# Designing a minibinder against shikimate kinase

The target, shikimate kinase from Bacteroidota: MMNQTIYLTGYMACGKSALAKALSSSLDRTTVDLDHHVENQWERTIEEGIEQFGELEFRRIERILLRELPTENQILSTGGGTACFYGNMDWMLANGLVVYLKMSPSNLSQRIIADREAGIVRHLVDFVSDEDMTEFVAKHLFERQGFYGQAHHIIDGNLPLEEQVKALMLVLPTED

The starting binder, 63 residues long: QSEYNFSDETIRWFGKKFAEELPDYDPDDPEKARKQLISFFLQAADEAFAEYVADRIVELEQQ

Predicted complex (target, then binder):
């Protein structure tokens, strides 16, 4: 279907939200950031919720809220782990167009470290030193690749944003 | 010159993951082994990562 929701997947810091915003302009579609949507509905940050209730409770809520969102006319930026839990990848593949924004472990770690310096907190890597970040990211990404790799389309996240949009527009379904 | 500098322990971890998936790997032919390793790790990341990890695995196996 040419108006089905586009689900953007990929590791933390890979630029899913920036791509969603840029694509929104090209397609005249609403964007939704799933993490922000979860926080709004849960009335707390994801970090606070995980501290209080554990990660599995966050993933349960994430699953529910993901499936309540419209499956048409949206561009949905998912969290880094969304595709990896509770059958969410299979659900997205059945209900929309899934895009994996793939970025090298080196670039991901550099962006995570830069975000950390800017005060951005990411609970999954909070314990990881800057010196160990690339090794951690490489192993963690490798364990998740089996989920992300199932996407309908893979876009090179190492490209400039304009080139990512161009590549994605070339693979979007056209009118039947 | 690589943008990666992983510990030997991490390289062995990747080698173990490769061996678990491709049991017909032949370490006695390092040139063929390198090609198989690159092909495997390209699935997970880019060429720079795959070449780096493949070269390091072959290097450690030939110590």
């Amino acid at each position: 279907m040419m108006n089905q929701t586009i689900y953007l997947t990929g590791y933390m810091a890979c630029g899913k939200s920036a791509l969603a915003k840029a694509l929104s302009s090209s397609l005249d579609r609403t964007t939704v950031d799933l993490d922000h949507h979860v926080e709004n509905q849960w009335e707390r940050t994801i970090e606070e919720g995980i501290e209080q209730f554990g990660e599995l409770e966050f993933r349960r809520i994430e699953r529910i809220l993901l499936r309540e969102l419209p499956t048409e006319n949206q561009i949905l930026s998912t969290g880094g782990g969304t595709a990896c839990f509770y059958g969410n990848m299979d659900w997205m593949l059945a209900n929309g167009l899934v895009v994996y924004l793939k970025m090298s472990p080196s670039n991901l770690s550099q962006r995570i470290i830069a975000d950390r310096e800017a005060g951005i907190v990411r609970h999954l890597v909070d314990f990881v030193s800057d010196e160990d970040m690339t090794e951690f990211v490489a192993k963690h990404l490798f364990e998740r690749q089996g989920f992300y790799g199932q996407a309908h389309h893979i876009i090179d996240g190492n490209l400039p944003l304009e080139e990512q949009v161009k590549a994605l527009m070339l693979v979007l379904p056209t009118e039947d | 010159q690589s943008e990666y500098n992983f510990s030997d322990e991490t390289i062995r971890w990747f080698g173990k993951k490769f061996a678990e998936e491709l049991p017909d790997y032949d370490p006695d032919d390092p040139e063929k082994a390198r090609k198989q390793l690159i092909s495997f790790f390209l699935q997970a990341a880019d060429e720079a990562f795959a070449e780096y990890v493949a070269d390091r695995i072959v290097e450690l196996e030939q110590q």

The site centred on a helical stretch of the target running from Thr134 to Gln145, with Lys102, Pro105 and Ser106 alongside. The binder met it with an N-terminal loop and three helices. Residues numbered above 100 belong to the target, and lower numbers to the binder. Every structure and outcome described here was computed, not measured.

## Candidate 1: Tyr4→Asp + Trp13→Ser

Grafting Tyr4→Asp + Trp13→Ser onto the starting design greatly loosened its predicted grip, leaving no reliable model of the complex. Loop residue Tyr4 had rested on Ser106 and Thr134 and hydrogen-bonded to the Ser106 backbone. Trp13, in helix 1, had covered Lys139, Phe142 and Glu143. Trading large rings for short polar groups probably removed much of that surface.

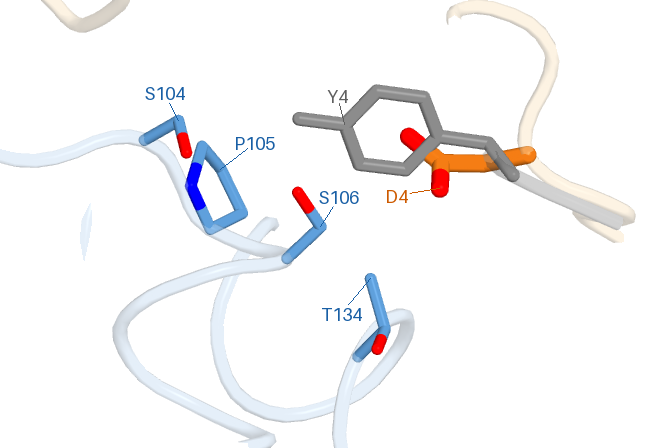
Tyr4→Asp beside Pro105, Ser106 and Thr134, with the old side chain gray, the new one orange and target residues blue. In every panel, a dashed line is a polar contact in that particular model; the text counts only contacts that most of the models share.

## Candidate 2: Phe6→Tyr + Ser7→Lys

For the Phe6→Tyr + Ser7→Lys variant, predicted binding strength shrank sharply, and its placement became uncertain. In the loop, Phe6 had nestled against Thr134, Glu135 and Ala138, while Ser7 bonded to Glu135 through both backbone and hydroxyl. Lysine complements glutamate in charge, but may not reproduce serine's short-range geometry. The tyrosine hydroxyl may also have lacked room.

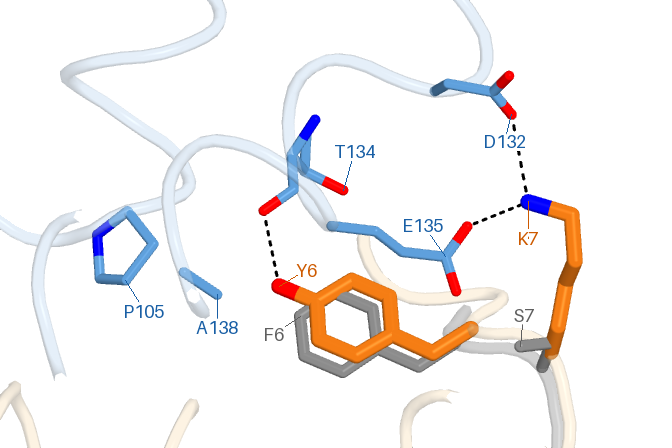
Phe6→Tyr + Ser7→Lys near Thr134, Glu135 and Ala138.

## Candidate 3: Ser7→Arg + Lys17→Arg

The Ser7→Arg + Lys17→Arg variant was predicted to bind far less strongly, and no convincing arrangement emerged. Lys17, in helix 1, had lain against Phe142, something arginine can usually do too. Suspicion therefore fell on replacing Ser7, Glu135's compact partner, with another long cation, although neither substitution was tested alone.

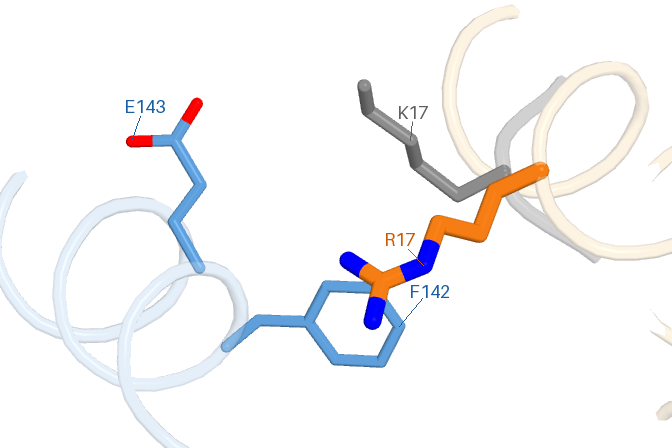
Lys17→Arg near Phe142 and Glu143, with the variant superimposed on the earlier design's pose.

## Candidate 4: Glu3→Pro + Gln43→Glu

In the Glu3→Pro + Gln43→Glu variant, predicted recognition of the target was better, making it the best design so far. Pro3 still touched Ser106, without glutamate's hydrogen bond. In helix 2, residue 43 kept its backbone bond to Lys102 but lost the one to Gln145. Leu42's backbone bond to Lys102 and Phe49's contact with Ala138 also disappeared.

These losses do not explain the gain. Proline may have stiffened the loop, or glutamate may have suited the positive charge of Lys102.

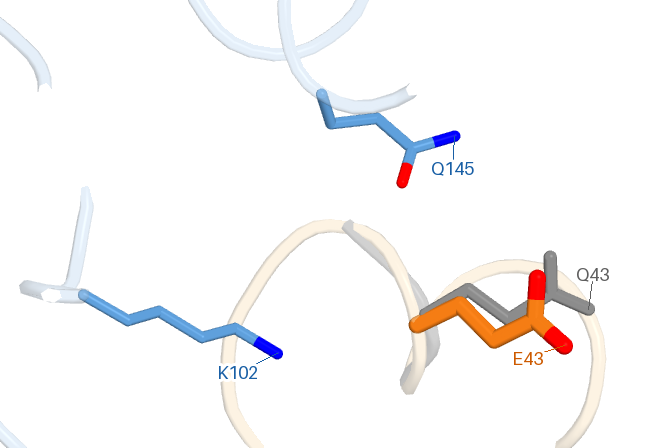
Gln43→Glu beside Lys102 and Gln145.

## Candidate 5: Phe14→Tyr + Leu42→Lys

The Phe14→Tyr + Leu42→Lys variant was dropped, as it was predicted to bind worse. Phe14, in helix 1, had pressed against Ala138, Lys139 and Phe142. Tyrosine hydrogen-bonded to the backbone of Ala138 and Lys139 but stopped packing on Ala138, and Tyr4 lost its bond to Ser106. Residue 42 only grazed Lys102, before and after. The new bonds may not have repaid the cost of burying a hydroxyl.

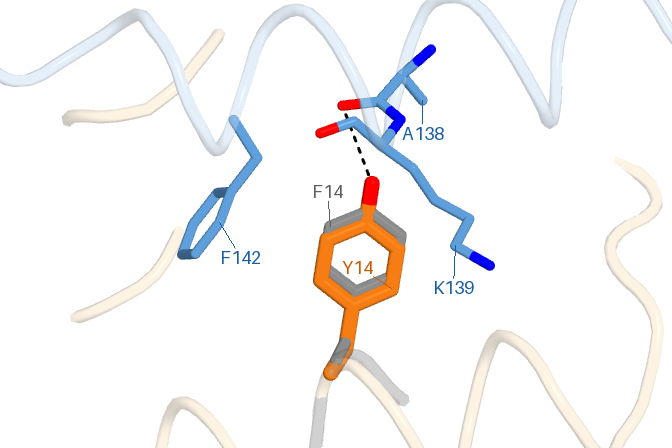
Phe14→Tyr against Ala138, Lys139 and Phe142.

## Candidate 6: Ser7→Arg + Phe40→His + Asp46→Glu

Adding Ser7→Arg + Phe40→His + Asp46→Glu greatly weakened the predicted grip, and the binder could not be placed with confidence. Ser7's hydroxyl was again taken from Glu135, while Phe40, a helix 2 partner of Phe142, became smaller and more polar. Either could have mattered. Loop residue Asp46 had merely brushed Ser104 and Asn158.

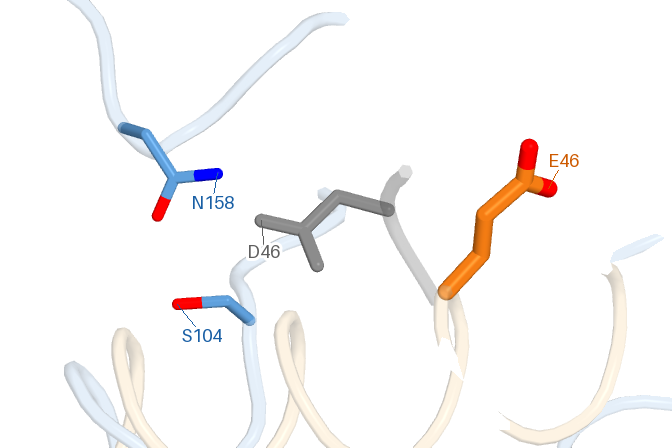
Asp46→Glu near Ser104 and Asn158, with the variant overlaid on the earlier design's pose.

## Candidate 7: Lys16→Glu + Leu37→Met

With Lys16→Glu + Leu37→Met, predicted binding strength grew, and both substitutions were carried forward. Neither position, in helices 1 and 2 respectively, made lasting contact with the target before or after. Leu42 did regain its backbone bond to Lys102. The benefit was presumably indirect, perhaps through the binder's own packing or overall charge.

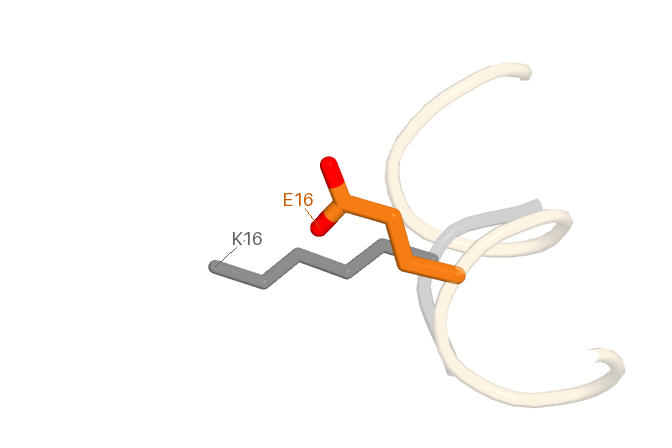
Lys16→Glu, with no target residue near enough to be drawn.

## Candidate 8: Phe14→Tyr + Phe41→Tyr

The Phe14→Tyr + Phe41→Tyr variant was computed to bind less strongly and was set aside. Tyr41, in helix 2, leaned on Phe142 just as phenylalanine had. Tyr14 again exchanged packing on Ala138 for hydrogen bonds to the target backbone. A repeat setback with a different companion substitution suggested that this spot preferred a purely nonpolar ring.

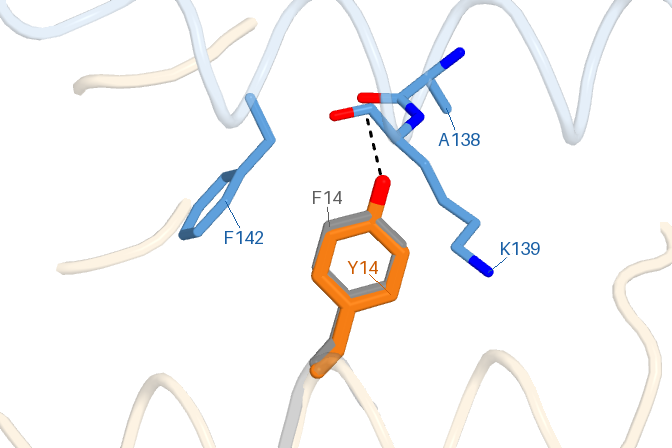
Phe14→Tyr beside Ala138, Lys139 and Phe142.

## Candidate 9: Phe6→Tyr + Lys17→Ala + Glu43→Leu

In the Phe6→Tyr + Lys17→Ala + Glu43→Leu variant, predicted recognition was far poorer, with no dependable binding geometry. Alanine removed the chain that had reached Phe142. Leucine put a hydrophobic group where Glu43's backbone was by then bonding to both Lys102 and Gln145. Tyrosine again added a hydroxyl near Thr134 and Ala138. The blame could not be divided among them.

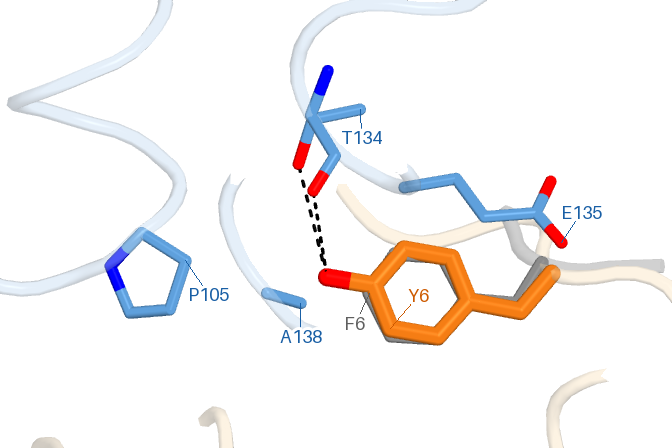
Phe6→Tyr near Pro105, Thr134, Glu135 and Ala138.

## Candidate 10: Phe6→Tyr + Phe49→Leu

The Phe6→Tyr + Phe49→Leu variant was discarded: it was predicted to bind far worse and found no well-defined position. Phe49, in helix 3, had rested on Pro105, and leucine lacks the flat face that suits a proline ring. Tyr6 had also now accompanied a collapse in three different combinations, suggesting that Phe6's niche had little tolerance for a hydroxyl.

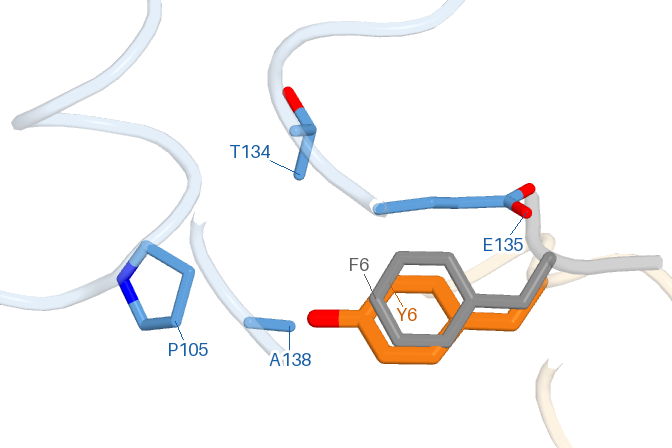
Phe6→Tyr with Pro105, Thr134, Glu135 and Ala138 around it.

## Candidate 11: Leu22→Asn + Leu42→Lys + Glu43→Gln

Grafting on Leu22→Asn + Leu42→Lys + Glu43→Gln improved the predicted grip, giving a new best design so far. Loop residue 22 stayed clear of the target. Lys42 lost leucine's backbone bond and only skimmed Lys102, while the restored Gln43 kept the backbone bonds to Lys102 and Gln145.

The contacts offer no explanation, though polar residues may have suited exposed positions better than leucine. Lys42's presence here pointed further towards Tyr14 as the problem in candidate 5.

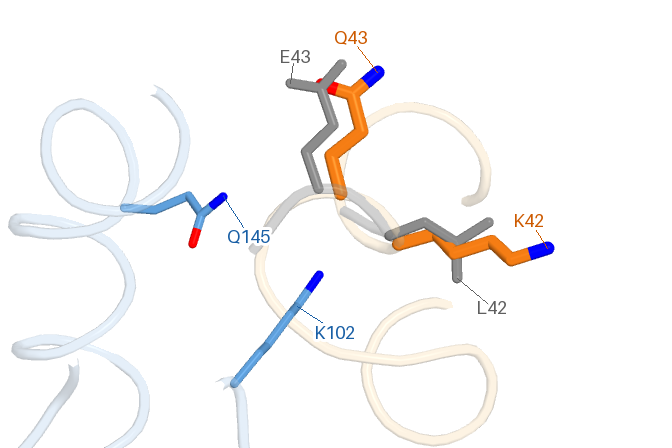
Glu43→Gln + Leu42→Lys near Lys102 and Gln145.

## Candidate 12: Tyr4→Phe + Ala44→Phe

For the Tyr4→Phe + Ala44→Phe variant, predicted binding strength rose, and both substitutions were kept. Ala44, in helix 2, had touched Phe142 and Gln145; phenylalanine also reached Pro105 and Leu141. Phe49 regained Ala138. Meanwhile, residue 4 let go of Pro105 and Ser106, keeping Thr134, and the backbone bonds from Gln43 to Gln145 and Ala45 to Lys102 were lost.

Filling a hydrophobic hollow with Phe44 plausibly outweighed those losses, although Phe4's share could not be separated.

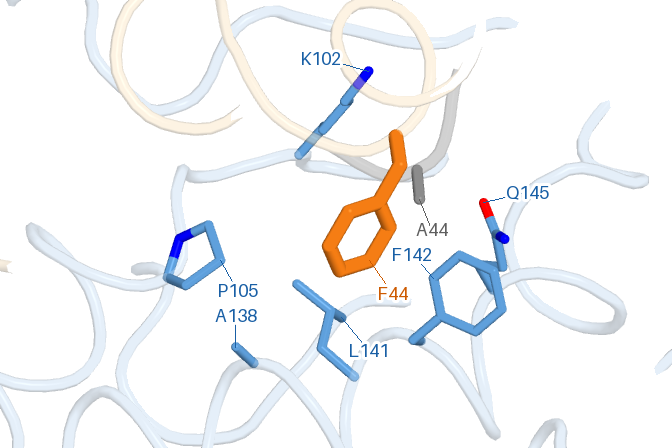
Ala44→Phe among Pro105, Leu141, Phe142 and Gln145.

## Candidate 13: Phe14→Leu + Lys17→Gln

The Phe14→Leu + Lys17→Gln variant was predicted to bind less strongly and was not retained. Gln17 still lay on Phe142, as lysine had. Leu14 also kept Phe142 but no longer reached Ala138 or Lys139. Both leucine and tyrosine had thus forfeited Ala138, suggesting that position 14 needed phenylalanine's reach as well as its nonpolar tip.

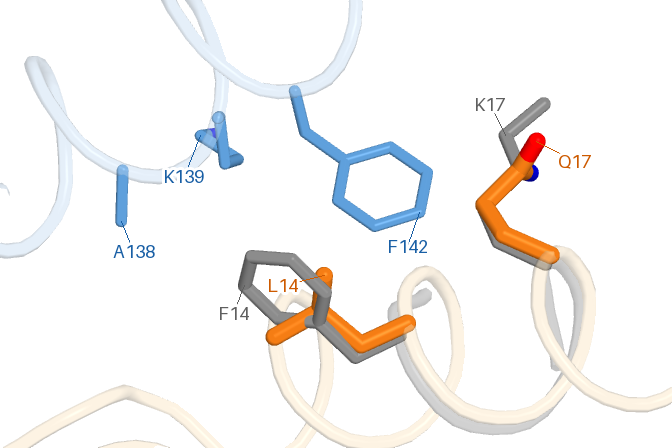
Phe14→Leu + Lys17→Gln near Ala138, Lys139 and Phe142.

## Candidate 14: Phe6→Asn + Gln43→Tyr

In the Phe6→Asn + Gln43→Tyr variant, modelled recognition was much poorer. Asn6 made a backbone bond to Glu135 but gave up the ring's packing on Thr134, Glu135 and Ala138. Phe4 picked up Glu135 and Ala138, while Ser7's side chain lost Glu135 and Phe41 lost Phe142. Tyr43 retained the backbone bond to Lys102. The loop seemed to have rearranged around the vacancy without making up for it.

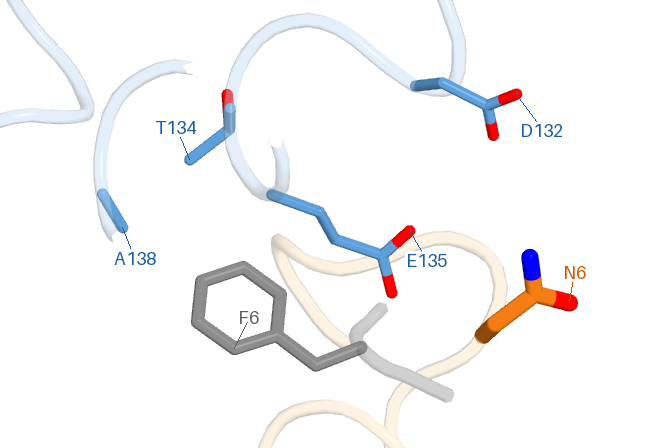
Phe6→Asn beside Thr134, Glu135 and Ala138.

## Candidate 15: Thr10→Met + Ala45→Trp

The Thr10→Met + Ala45→Trp variant was dropped, with far worse predicted binding. Met10, in helix 1, still touched Glu135 and Lys139 but could not supply threonine's hydrogen bond to Glu135. Ala45, in helix 2, had met only Pro105; tryptophan added Ala138, Leu141, Phe142 and a bond to the Ala138 backbone.

Elsewhere, Gln43 regained Gln145 and Asp46 settled on Ser104, but Phe44 lost Pro105, Phe4 lost Thr134 and Trp13 lost Glu143. The bulky indole may have crowded a hollow that Phe44 already filled.

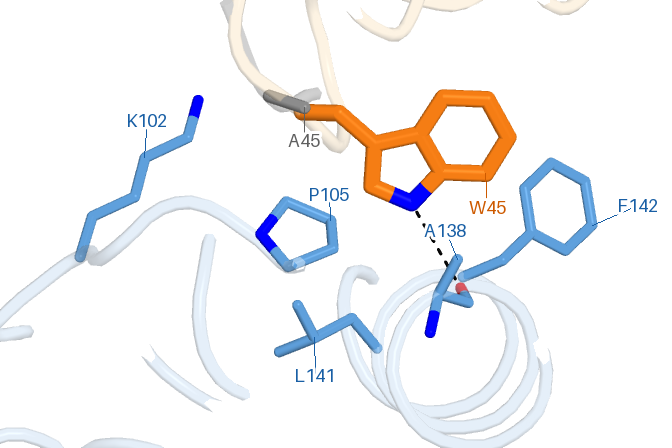
Ala45→Trp among Pro105, Ala138, Leu141 and Phe142.

## Candidate 16: Asn5→Gln + Lys17→Met + Phe49→Trp

Introducing Asn5→Gln + Lys17→Met + Phe49→Trp loosened the predicted grip severely. Loop residue 5 remained at the fringe of Glu135, and Met17 preserved the contact with Phe142. The visible change was at position 49, where tryptophan kept Ala138 but lost Pro105. The larger ring may have fitted poorly, though this alone hardly explains so large a decline.

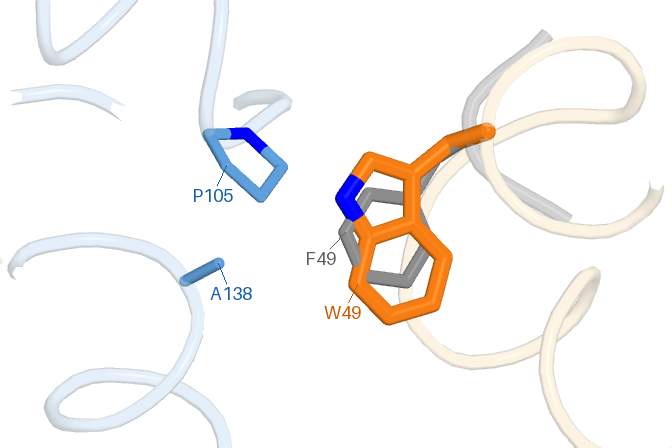
Phe49→Trp near Pro105 and Ala138.

## Candidate 17: Phe6→Thr + Trp13→Asp + Phe44→Val

For the Phe6→Thr + Trp13→Asp + Phe44→Val variant, predicted binding strength fell steeply, and no trustworthy complex was obtained. Rings vanished from across the interface: Phe6 from Thr134 and Ala138, Trp13 from Lys139 and Phe142, and Phe44 from the hollow by Pro105 and Leu141. The short replacements probably could not cover those surfaces, and Asp13 may also have repelled Glu143.

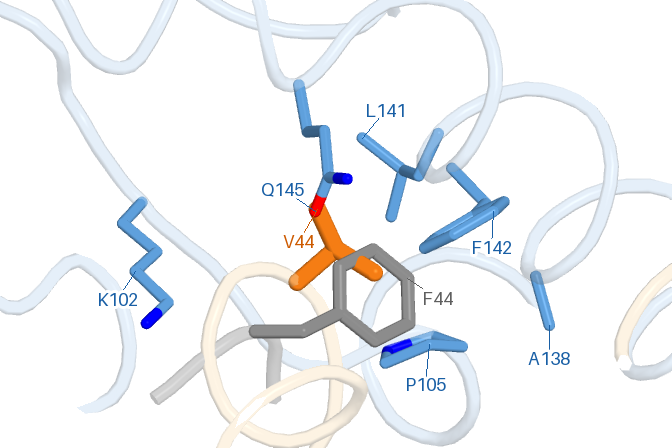
Phe44→Val near Pro105, Leu141, Phe142 and Gln145.

## The final design

Candidate 12 was the best overall, with a confidently modelled interface and far better predicted binding than the start. It carried Glu3→Pro + Tyr4→Phe + Lys16→Glu + Leu22→Asn + Leu37→Met + Leu42→Lys + Ala44→Phe, with position 43 back to glutamine.

Its sequence: QSPFNFSDETIRWFGEKFAEENPDYDPDDPEKARKQMISFFKQFADEAFAEYVADRIVELEQQ

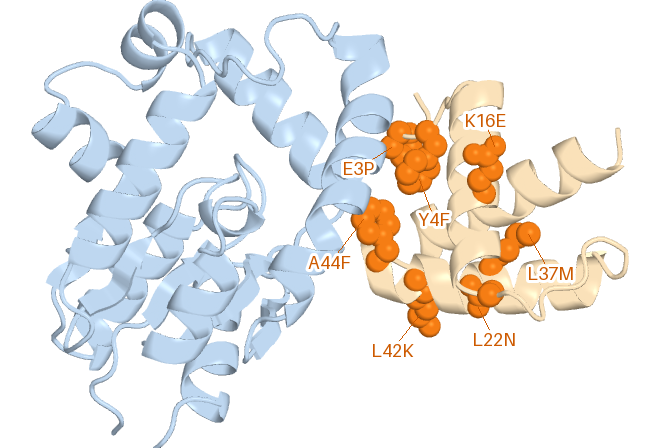
The final complex, with the target pale blue, the binder pale orange and side chains that differ from the start as orange spheres.

## What this target wants from a binder

The predictions favor an aromatic face along the target's helix. Phe142 is the hub, surrounded by the binder's Trp13, Phe14, Phe40, Phe41 and Phe44, along with the long chain of Lys17. Phenylalanine is preferred at positions 6 and 14 against Ala138, at 44 towards Leu141 and Pro105, and at 49 across Pro105 and Ala138, with a small alanine at 45.

The favored polar contacts are compact: Ser7 and Thr10 offer hydroxyls to Glu135, and the backbone of residue 43 bonds to Lys102.

Because substitutions came in groups, the cautions are inferences. The predictions argue against tyrosine at 6 or 14, smaller side chains at 6, 13 or 14, long cations at 7, and tryptophan at 45 or 49. At this site, they favor well-fitted rings over extra bulk or added hydrogen bonds.